The target was flavoredoxin from Eubacteriales, possibly a single domain of it: MRFETILAQDIQYNPFEMIGKQWLLVSAGDKERCNTMTASWGGVGVIWNKNVVTVYIRPQRYTHELMEASDYFCVSVLPESMRQVLAYCGKASGRDEDKLAVSHLTPRFEKTISGFEEADLNIYCRKLYAADLTPEGFTDPMLDTRNYPQKDYHTMYIGEIIKVEKKLQD

The starting binder was a nanobody: EVQLVESGGGLVQAGGSLGLSCSASGLIFNKFVYGWYRQAPGKQREFVARITYRGGTYYADTVKGRFTISRDNAKNTVYLQMNSLKPEDTAVYYCSSFRVGSPDYWGQGTLVTVSS

In silico complex, binder last:
């Protein structure tokens, strides 16, 4: 598959559709050890004069372990024909299964994972900031009750967009 | 050269406590995740505890509430405080370091024996 490098401001996706409806794959690791998971929460924006992606990962996910050990992560948008891959990667644990092999995903690497050959869009990020959501932060306490009955609060990761690859449609 | 050197192993009675240390050199200490693993004779090496660069700690279910991992960035040292020890905790304990894009590093191990 061939890719074109584009600027972050040239991304043509509506972020509410891209993240909340199409969903993302969030990936971390290198050739020796990598994993991906489905994320339907996140954001794109600007902070510290940088174009950023924000992702949220529960601490029990294998991708969380890799994220904590990495300077980089990747988010990918898959074509709609691969929706079942997103369903699988949202459910399965990379601790128990080789998700990339089961999903027939072909990882791309620049030192660490930078996307997938099958993706329509790969966004490679440098991790800038990480913080756990905490119960004290909820000004709407029903969000805590509904989303965190097991107290497994997400870690928020903010990453600078350092490369965007869009699949060419030859 | 990267070196991880464990110390503090020994013989202890069940119900007792023991503190392990892991001194790290030859790497940028603050950039790595550190862990403790253990291997009993005839068994596979198993995860015990992990501490991230930002201080997040994670434990195997078998040690939660009894073991505490910590790090001292000024001394380039990782600690494992083991309380309420059981004979099942008898193993060689290994310090490890992990960072995506770098090799995994391991210490030589320190033996902990818990007698009844």
């Amino acid at each position: 598959m061939r890719f074109e490098t584009i600027l972050a401001q040239d991304i043509q996706y509506n972020p509410f559709e891209m993240i909340g409806k199409q969903w993302l794959l969030v990936s971390a690791g290198d050739k020796e050890r990598c994993n991906t998971m489905t994320a339907s929460w996140g954001g794109v924006g600007v902070i510290w004069n940088k174009n950023v992606v924000t992702v949220y990962i529960r601490p029990q996910r294998y991708t969380h372990e890799l994220m904590e050990a990495s300077d980089y992560f990747c988010v990918s948008v898959l074509p709609e024909s691969m929706r079942q891959v997103l369903a699988y990667c949202g459910k399965a644990s990379g601790r128990d299964e080789d998700k990339l092999a089961v999903s027939h995903l072909t990882p791309r690497f620049e030192k660490t994972i930078s996307g997938f050959e099958e993706a329509d869009l790969n966004i490679y990020c440098r991790k800038l900031y990480a913080a756990d959501l905490t119960p004290e932060g909820f000004t709407d306490p029903m969000l805590d009750t509904r989303n965190y009955p097991q107290k497994d609060y997400h870690t928020m990761y903010i990453g600078e967009i350092i490369k965007v690859e869009k699949k060419l449609q030859d | 050269e990267v070196q991880l050197v464990e110390s503090g192993g020994g013989l202890v009675q069940a119900g007792g406590s023991l503190g392990l240390s892991c001194s790290a050199s030859g790497l940028i200490f603050n950039k790595f995740v550190y862990g403790w693993y253990r291997q009993a004779p005839g068994k596979q090496r198993e995860f015990v505890a992990r501490i991230t660069y930002r201080g997040g700690t994670y434990y195997a279910d078998t040690v939660k509430g009894r073991f505490t991992i910590s790090r001292d960035n000024a001394k380039n040292t990782v600690y494992l405080q083991m309380n309420s020890l059981k004979p099942e905790d008898t193993a060689v304990y290994y310090c490890s370091s992990f960072r995506v894009g770098s090799p995994d590093y391991w210490g030589q191990g320190t033996l902990v024996t818990v007698s009844s």

The site centred on a target helix carrying H64, E65, L66, E68 and A69. Around it lay loop residues, including G29, D30, R33, P59, S70, D71 and R95, and strand residues such as A130 and D132. The nanobody approached with its three CDR loops, and its numbering here is sequential rather than an antibody scheme. All structures and binding outcomes were estimated by computation, and none was measured. Each variant was compared with the parent sequence, the best design up to that point.

The first variant, F98M/V100K/D104W, altered CDR3. F98 had rested against target R33, L66 and A69, V100 had nestled among target G29, D30, A69, S70 and T112, and D104 had formed a salt bridge with target R33. The predicted effect on binding was severe impairment. No reliable bound arrangement emerged. Crowding a charged lysine into valine's niche could have hurt, as could losing the aromatic ring or the salt bridge.

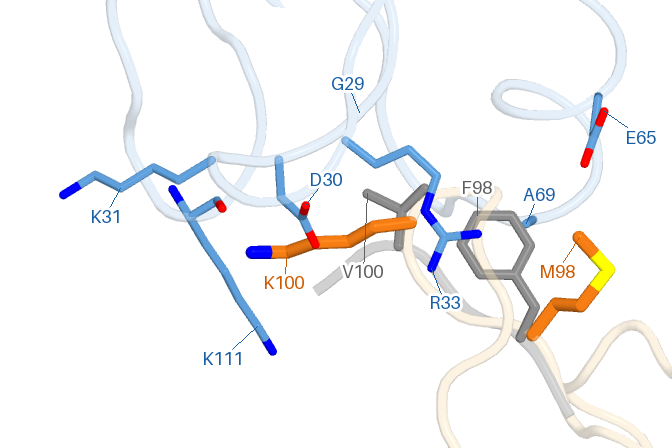
V100K and F98M, overlaid on the parent's pose near target D30, R33 and A69, with old side chains gray, new ones orange and target residues blue. Each close-up shows one of several predicted models, with close polar atoms joined by dashes; the text follows the consensus of the predictions, so the two can differ.

In V33S/T52R/D104G, the replaced V33 of CDR1 had touched target A69, T52 of CDR2 had hydrogen-bonded to target E68, and D104 had paired with target R33. With these substitutions applied, binding was predicted to be greatly reduced. The model could not place the binder with confidence. Arginine might seem a natural partner for E68, but it may have been too long here, and the other substitutions also removed contacts.

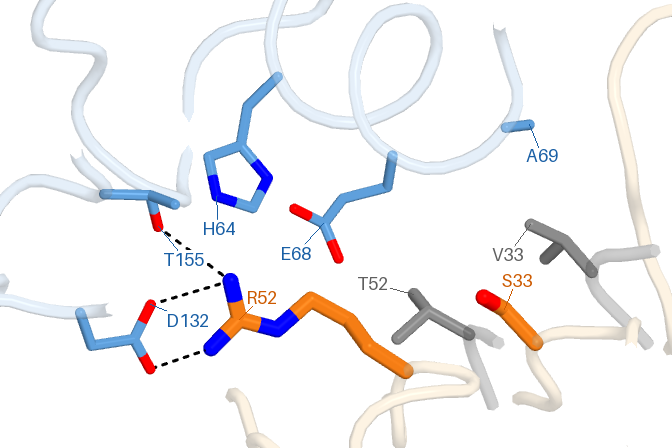
T52R and V33S beside target H64, E68 and A69.

F98Y added a hydroxyl to the ring lying against target R33, L66 and A69. Judged against the parent sequence, its modelled hold on the target was looser. The tyrosine kept the same neighbours and found no hydrogen bond, which suggested a polar group partly buried without compensation.

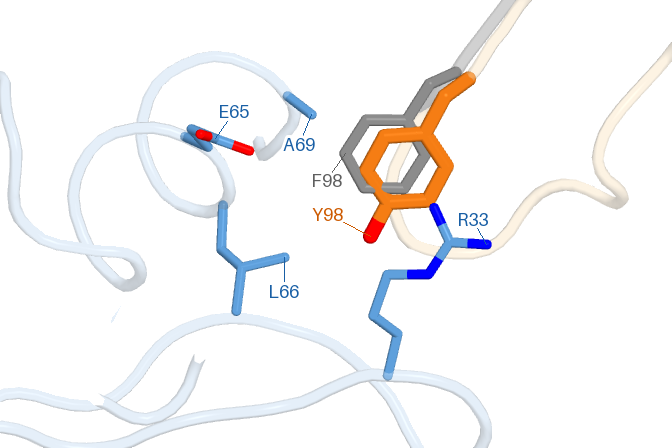
F98Y among target R33, E65, L66 and A69.

T52V/F98Y/V100I combined that tyrosine with the removal of T52's hydrogen bond to target E68 and a larger residue in V100's niche by target G29, D30 and A69. In predicted binding it was superior, and it became the parent sequence. V52 lay against target E65 and E68, while I100 kept the backbone hydrogen bond to target A69. This time Y98 hydrogen-bonded to target E65, and binder R99 gained a bond to the backbone of target A69. A small adjustment in seating may have given the hydroxyl its partner, though no single substitution could be credited.

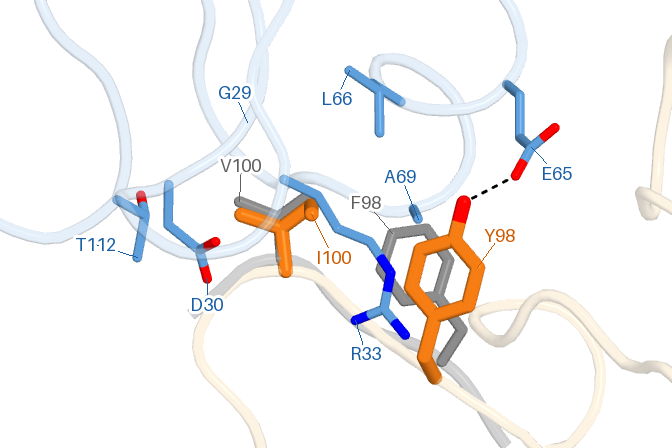
V100I and F98Y with target G29, D30, R33, E65 and A69.

I28T/Y98F/S102L removed the hydroxyl bonded to target E65 and changed I28 and S102, which had no consistent contacts. The computed verdict was impairment. F98 returned to target L66, L102 only grazed target D30, and binder R99 lost its backbone partner. The missing hydroxyl was a plausible cause, but was not isolated here.

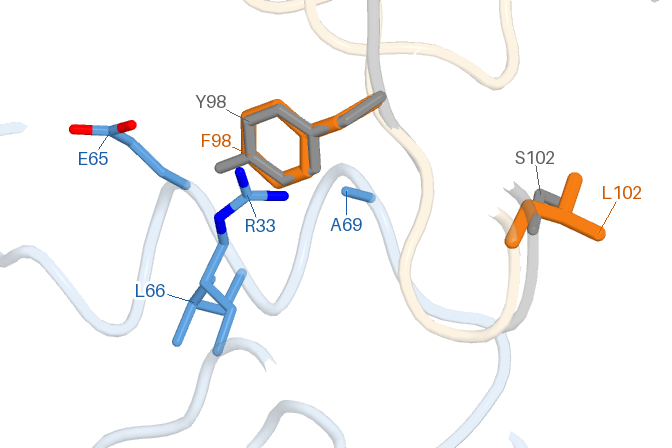
Y98F and S102L near target R33, E65, L66 and A69.

V33R/Y53R/R54I replaced V33, which lay against target E65, Y53, which brushed target E68, and R54, which formed a salt bridge with E68 and reached target A130 and T155. The predicted result was a large impairment, with no dependable pose. Adding arginines near an acidic helix evidently did not suffice, perhaps because one crowded the helix while a well-placed one was removed.

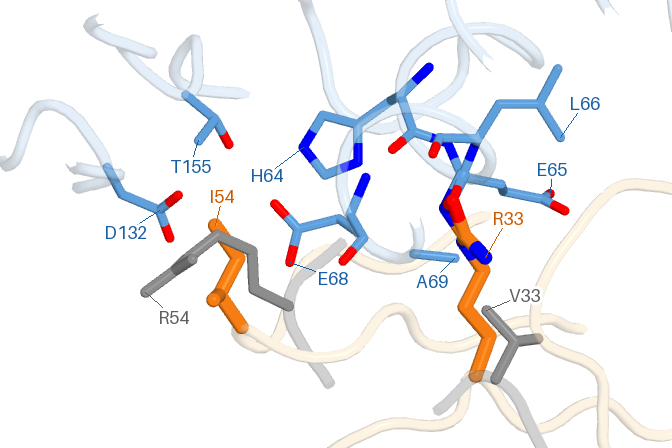
R54I and V33R with target E65, E68, A69 and D132.

G56A added a methyl group at a CDR2 position with no steady contact. With it applied, predicted binding was enhanced, and the substitution joined the parent sequence. A56 lightly touched target P59 and H64, while binder V33 regained target A69 and binder Y58 reached target E65. The methyl may have filled a small gap or steadied the loop, since alanine allows fewer backbone conformations than glycine.

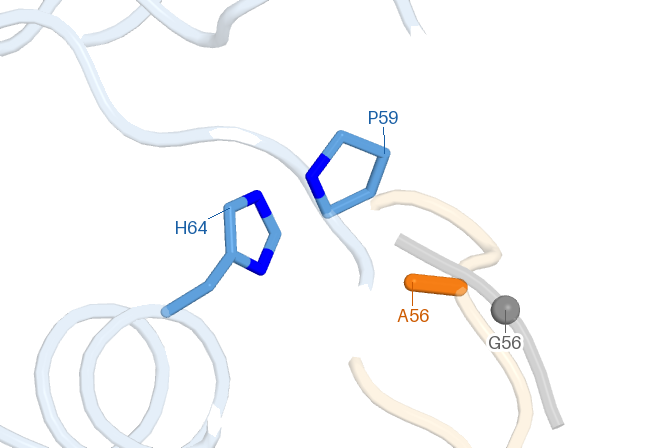
G56A next to target P59 and H64.

I100S shortened the side chain lodged among target G29, D30, A69, S70 and T112. Against the parent sequence, the modelled grip was far looser. Serine preserved the backbone hydrogen bond to target A69 but packed only against S70. The backbone bond alone was apparently insufficient, and the niche seemed to need nonpolar bulk.

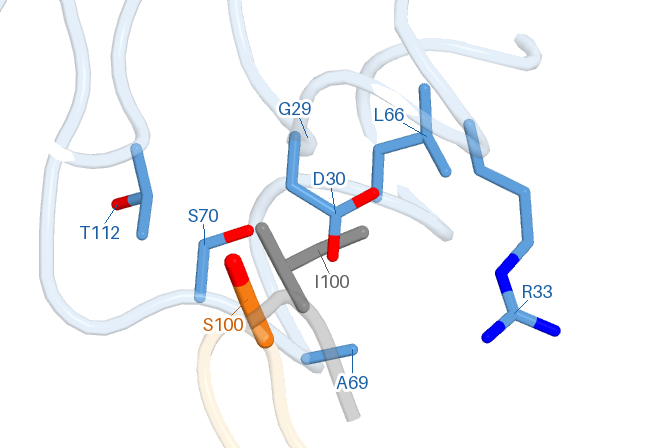
I100S amid target G29, D30, A69, S70 and T112.

Y58G removed a CDR2 ring that touched target Q60, E65 and R95 and hydrogen-bonded to the backbone of target P59. In predicted binding the variant was on par with the parent sequence, which was retained. G58 made no lasting contact. The tyrosine's contacts therefore seemed to add little, a reminder that a residue can look well engaged and still be dispensable.

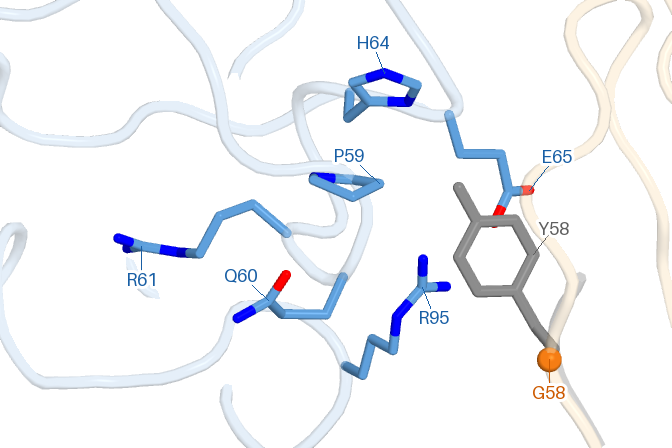
Y58G with target P59, Q60, E65 and R95.

T57A trimmed a neighbouring residue that had no regular contact with the target. The computed verdict was essentially no change, and it was not kept. A57 also stayed clear, as expected for a side chain outside the interface. Binder R54 gained target T155 while binder V33 lost target A69.

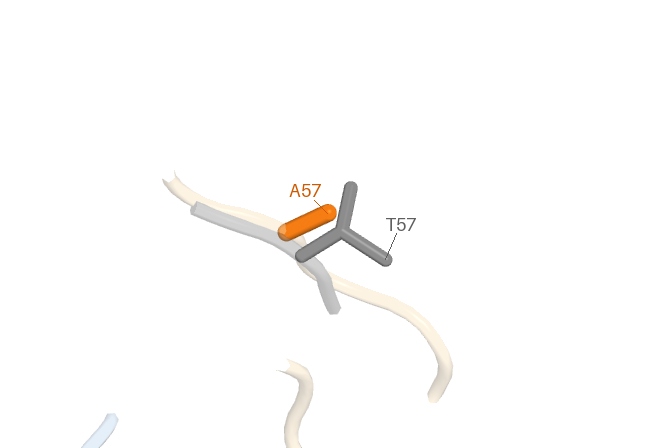
T57A, with no target residue near enough to draw.

Y98F alone removed the hydroxyl bonded to target E65 from the ring beside target R33 and A69. The predicted effect was impairment. F98 still touched R33 and A69 but lost E65. Tyrosine had been unfavorable in the starting design, so its value appeared to depend on surroundings that let it reach the glutamate.

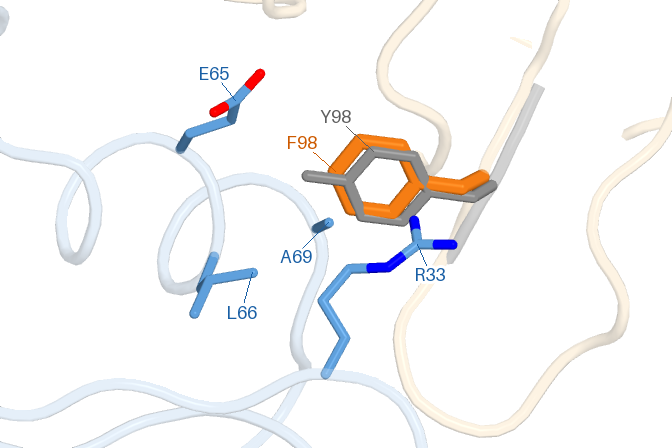
Y98F beside target R33, E65, L66 and A69.

N30S/Y58N/R99K changed the non-contacting N30 in CDR1, the Y58 ring by target P59 and R95, and R99, which bonded to the backbone of target A69 and formed a salt bridge with target D71. With these applied, predicted binding was roughly maintained, and the parent sequence stood. N58 touched only target R95, and K99 kept just the salt bridge. Positive charge may have been enough at position 99.

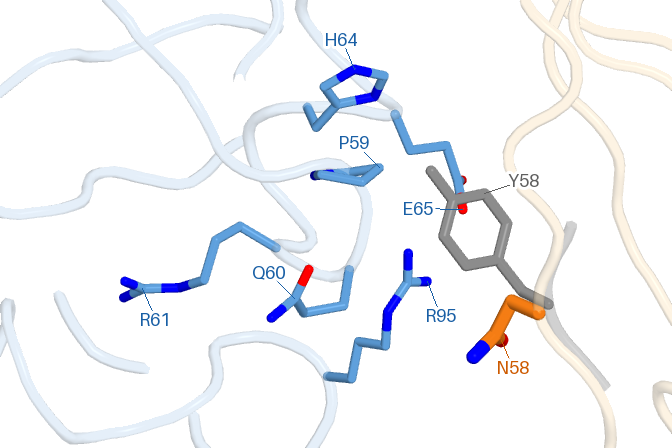
Y58N near target P59, Q60, E65 and R95.

K31R/V33P/R54K altered binder K31, paired with target D71, V33, lying against target E65 and A69, and R54, which bridged to target E68 and D132 and bonded to the backbone of target A130. This variant's modelled hold was much looser. The binder shifted: its R31 took over E68 and D132, K54 kept D132 but lost E68 and A130, and its R50 lost a salt bridge to target E65. Lysine cannot reproduce arginine's broad hydrogen-bonding group, and proline may have distorted the backbone, so conserving charge did not conserve the fit.

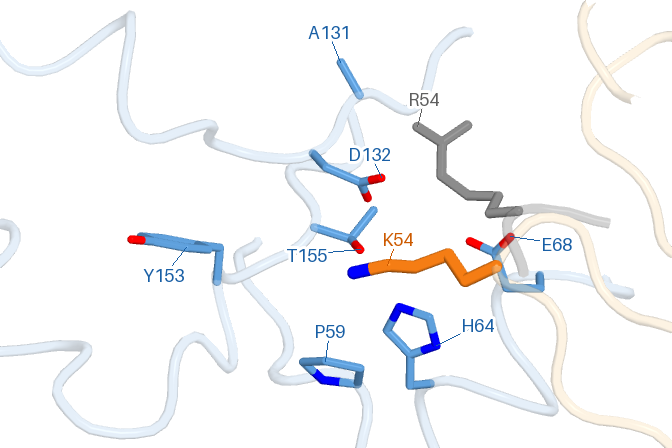
R54K with target H64, E68 and D132.

Y98L put an aliphatic side chain in place of the ring contacting target R33, E65 and A69. In predicted binding it was inferior to the parent sequence. L98 touched only target R33, and binder V33 moved from target E65 to E68. Leucine presumably lacked the reach to span this surface, as well as the hydroxyl.

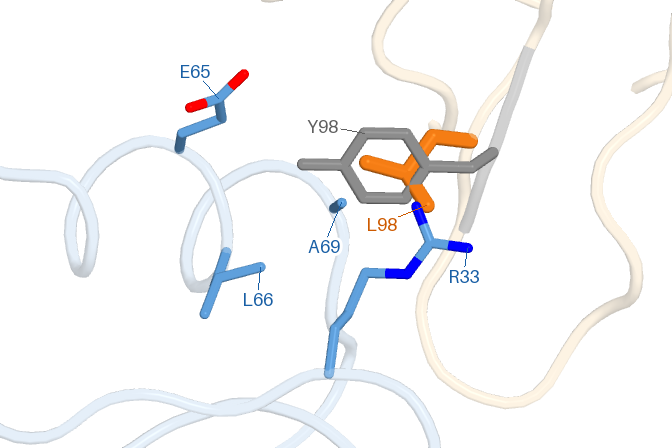
Y98L facing target R33, E65, L66 and A69.

N30S/Y34M/R99K changed two CDR1 residues without steady contacts, along with the arginine engaging target A69 and D71. The computed verdict was no appreciable change, and nothing was carried forward. S30 and M34 stayed off the target, while K99 again held D71, consistent with charge being the main requirement there.

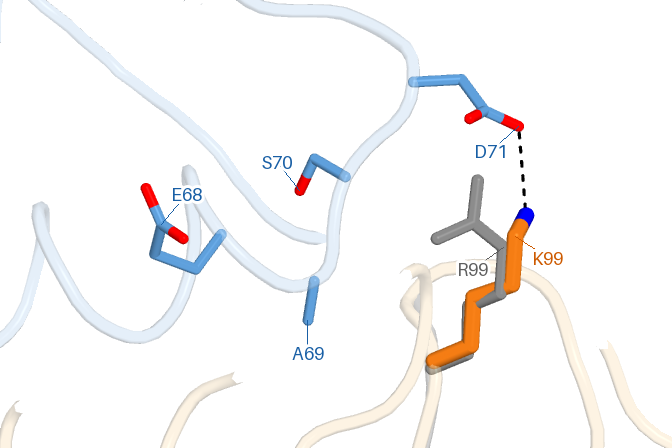
R99K alongside target A69, S70 and D71.

Y58N/R99K/S102L replaced the ring by target P59 and R95, the arginine at target A69 and D71, and the non-contacting S102. The prediction was a wash, leaving the parent sequence in place. N58 touched target R95, K99 paired with target D71, and L102 found no stable partner. A hydrophobic residue seemingly offered nothing without a surface to cover.

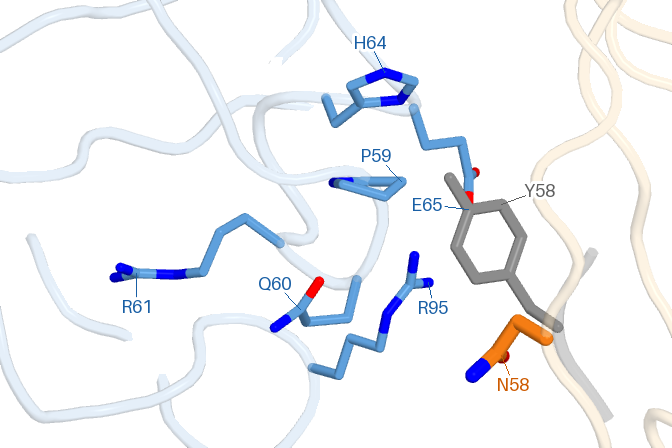
Y58N with target P59, H64, E65 and R95.

R50N/R54F/G101N removed the CDR2 salt bridges from R50 to target E65 and from R54 to target E68 and D132, and replaced G101, whose backbone bonded to target D30. With these applied, predicted binding was sharply reduced. No convincing complex formed. Stripping positive charge from an acidic patch was a likely cause, although the CDR3 turn may also have needed glycine's flexibility.

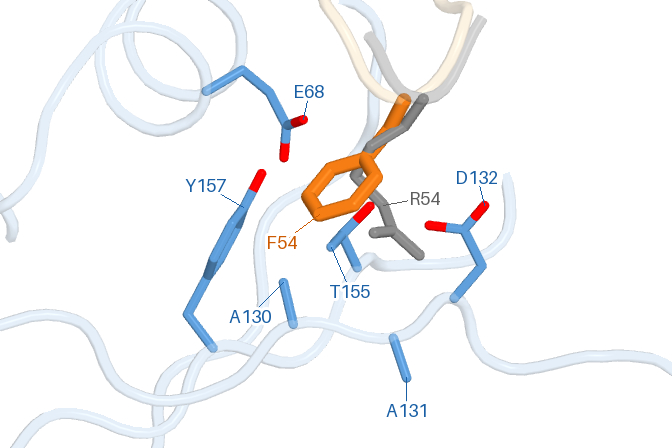
R54F, overlaid on the parent's pose, near target E68, A130 and D132.

V52T/A56S/I100V changed V52, against target E65 and E68, A56, skimming target P59 and H64, and I100, in the niche by target G29 and T112. Compared with the parent sequence, the modelled hold was far looser. T52 regained its hydrogen bond to target E68 but lost E65, S56 brushed only H64, and V100 no longer reached T112. Binder R54 also lost its bond to the backbone of target A130. Small losses of nonpolar fit may have added up, but their shares could not be separated.

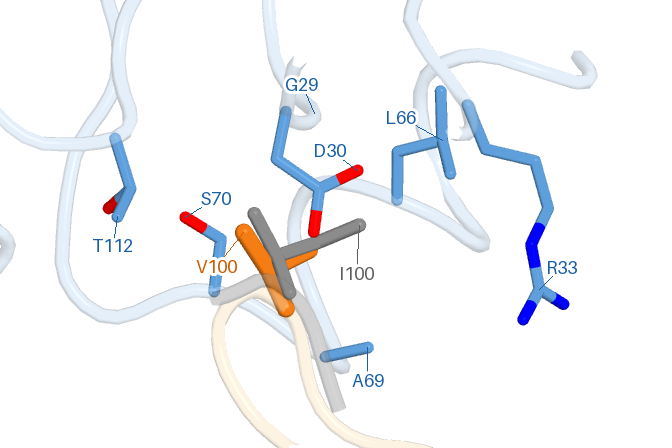
I100V among target G29, D30, A69, S70 and T112.

The best design overall carried T52V/G56A/F98Y/V100I. It was predicted to bind better than the starting nanobody, with moderate confidence in its interface: EVQLVESGGGLVQAGGSLGLSCSASGLIFNKFVYGWYRQAPGKQREFVARIVYRGATYYADTVKGRFTISRDNAKNTVYLQMNSLKPEDTAVYYCSSYRIGSPDYWGQGTLVTVSS

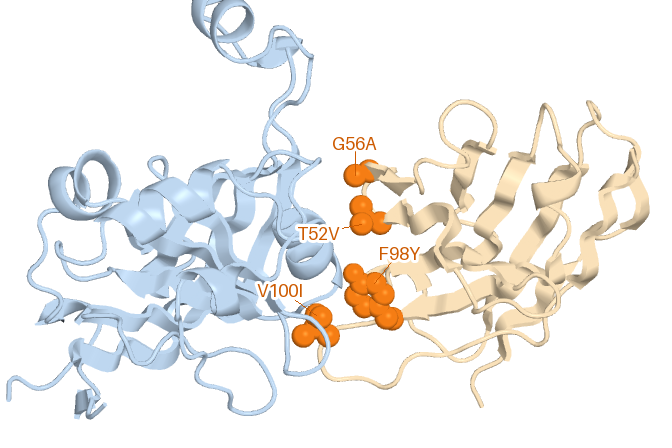
The final complex, with the target pale blue, the binder pale orange and side chains differing from the start as orange spheres.

The predictions favored a binder that fitted closely around the target's helix. Position 100 needed nonpolar bulk, with isoleucine filling the niche by target G29, D30 and T112 while its backbone bonded to target A69. Position 98 suited tyrosine, provided its hydroxyl could reach target E65. Alanine was preferred to glycine at 56, and small nonpolar valines at 33 and 52 belonged to the best combination, although neither was tested alone.

The predictions also favored keeping the binder's charged partners: R50 for target E65, R54 for target E68 and D132, and D104 for target R33, though these were only ever changed alongside other residues. Either arginine or lysine served at 99, opposite target D71, and binder positions 30, 34, 57, 58 and 102 tolerated the changes tried. The things to avoid were a small polar residue at 100, leucine or an unpartnered hydroxyl at 98, and combinations that forced long charged side chains into snug positions or stripped the arginines from CDR2.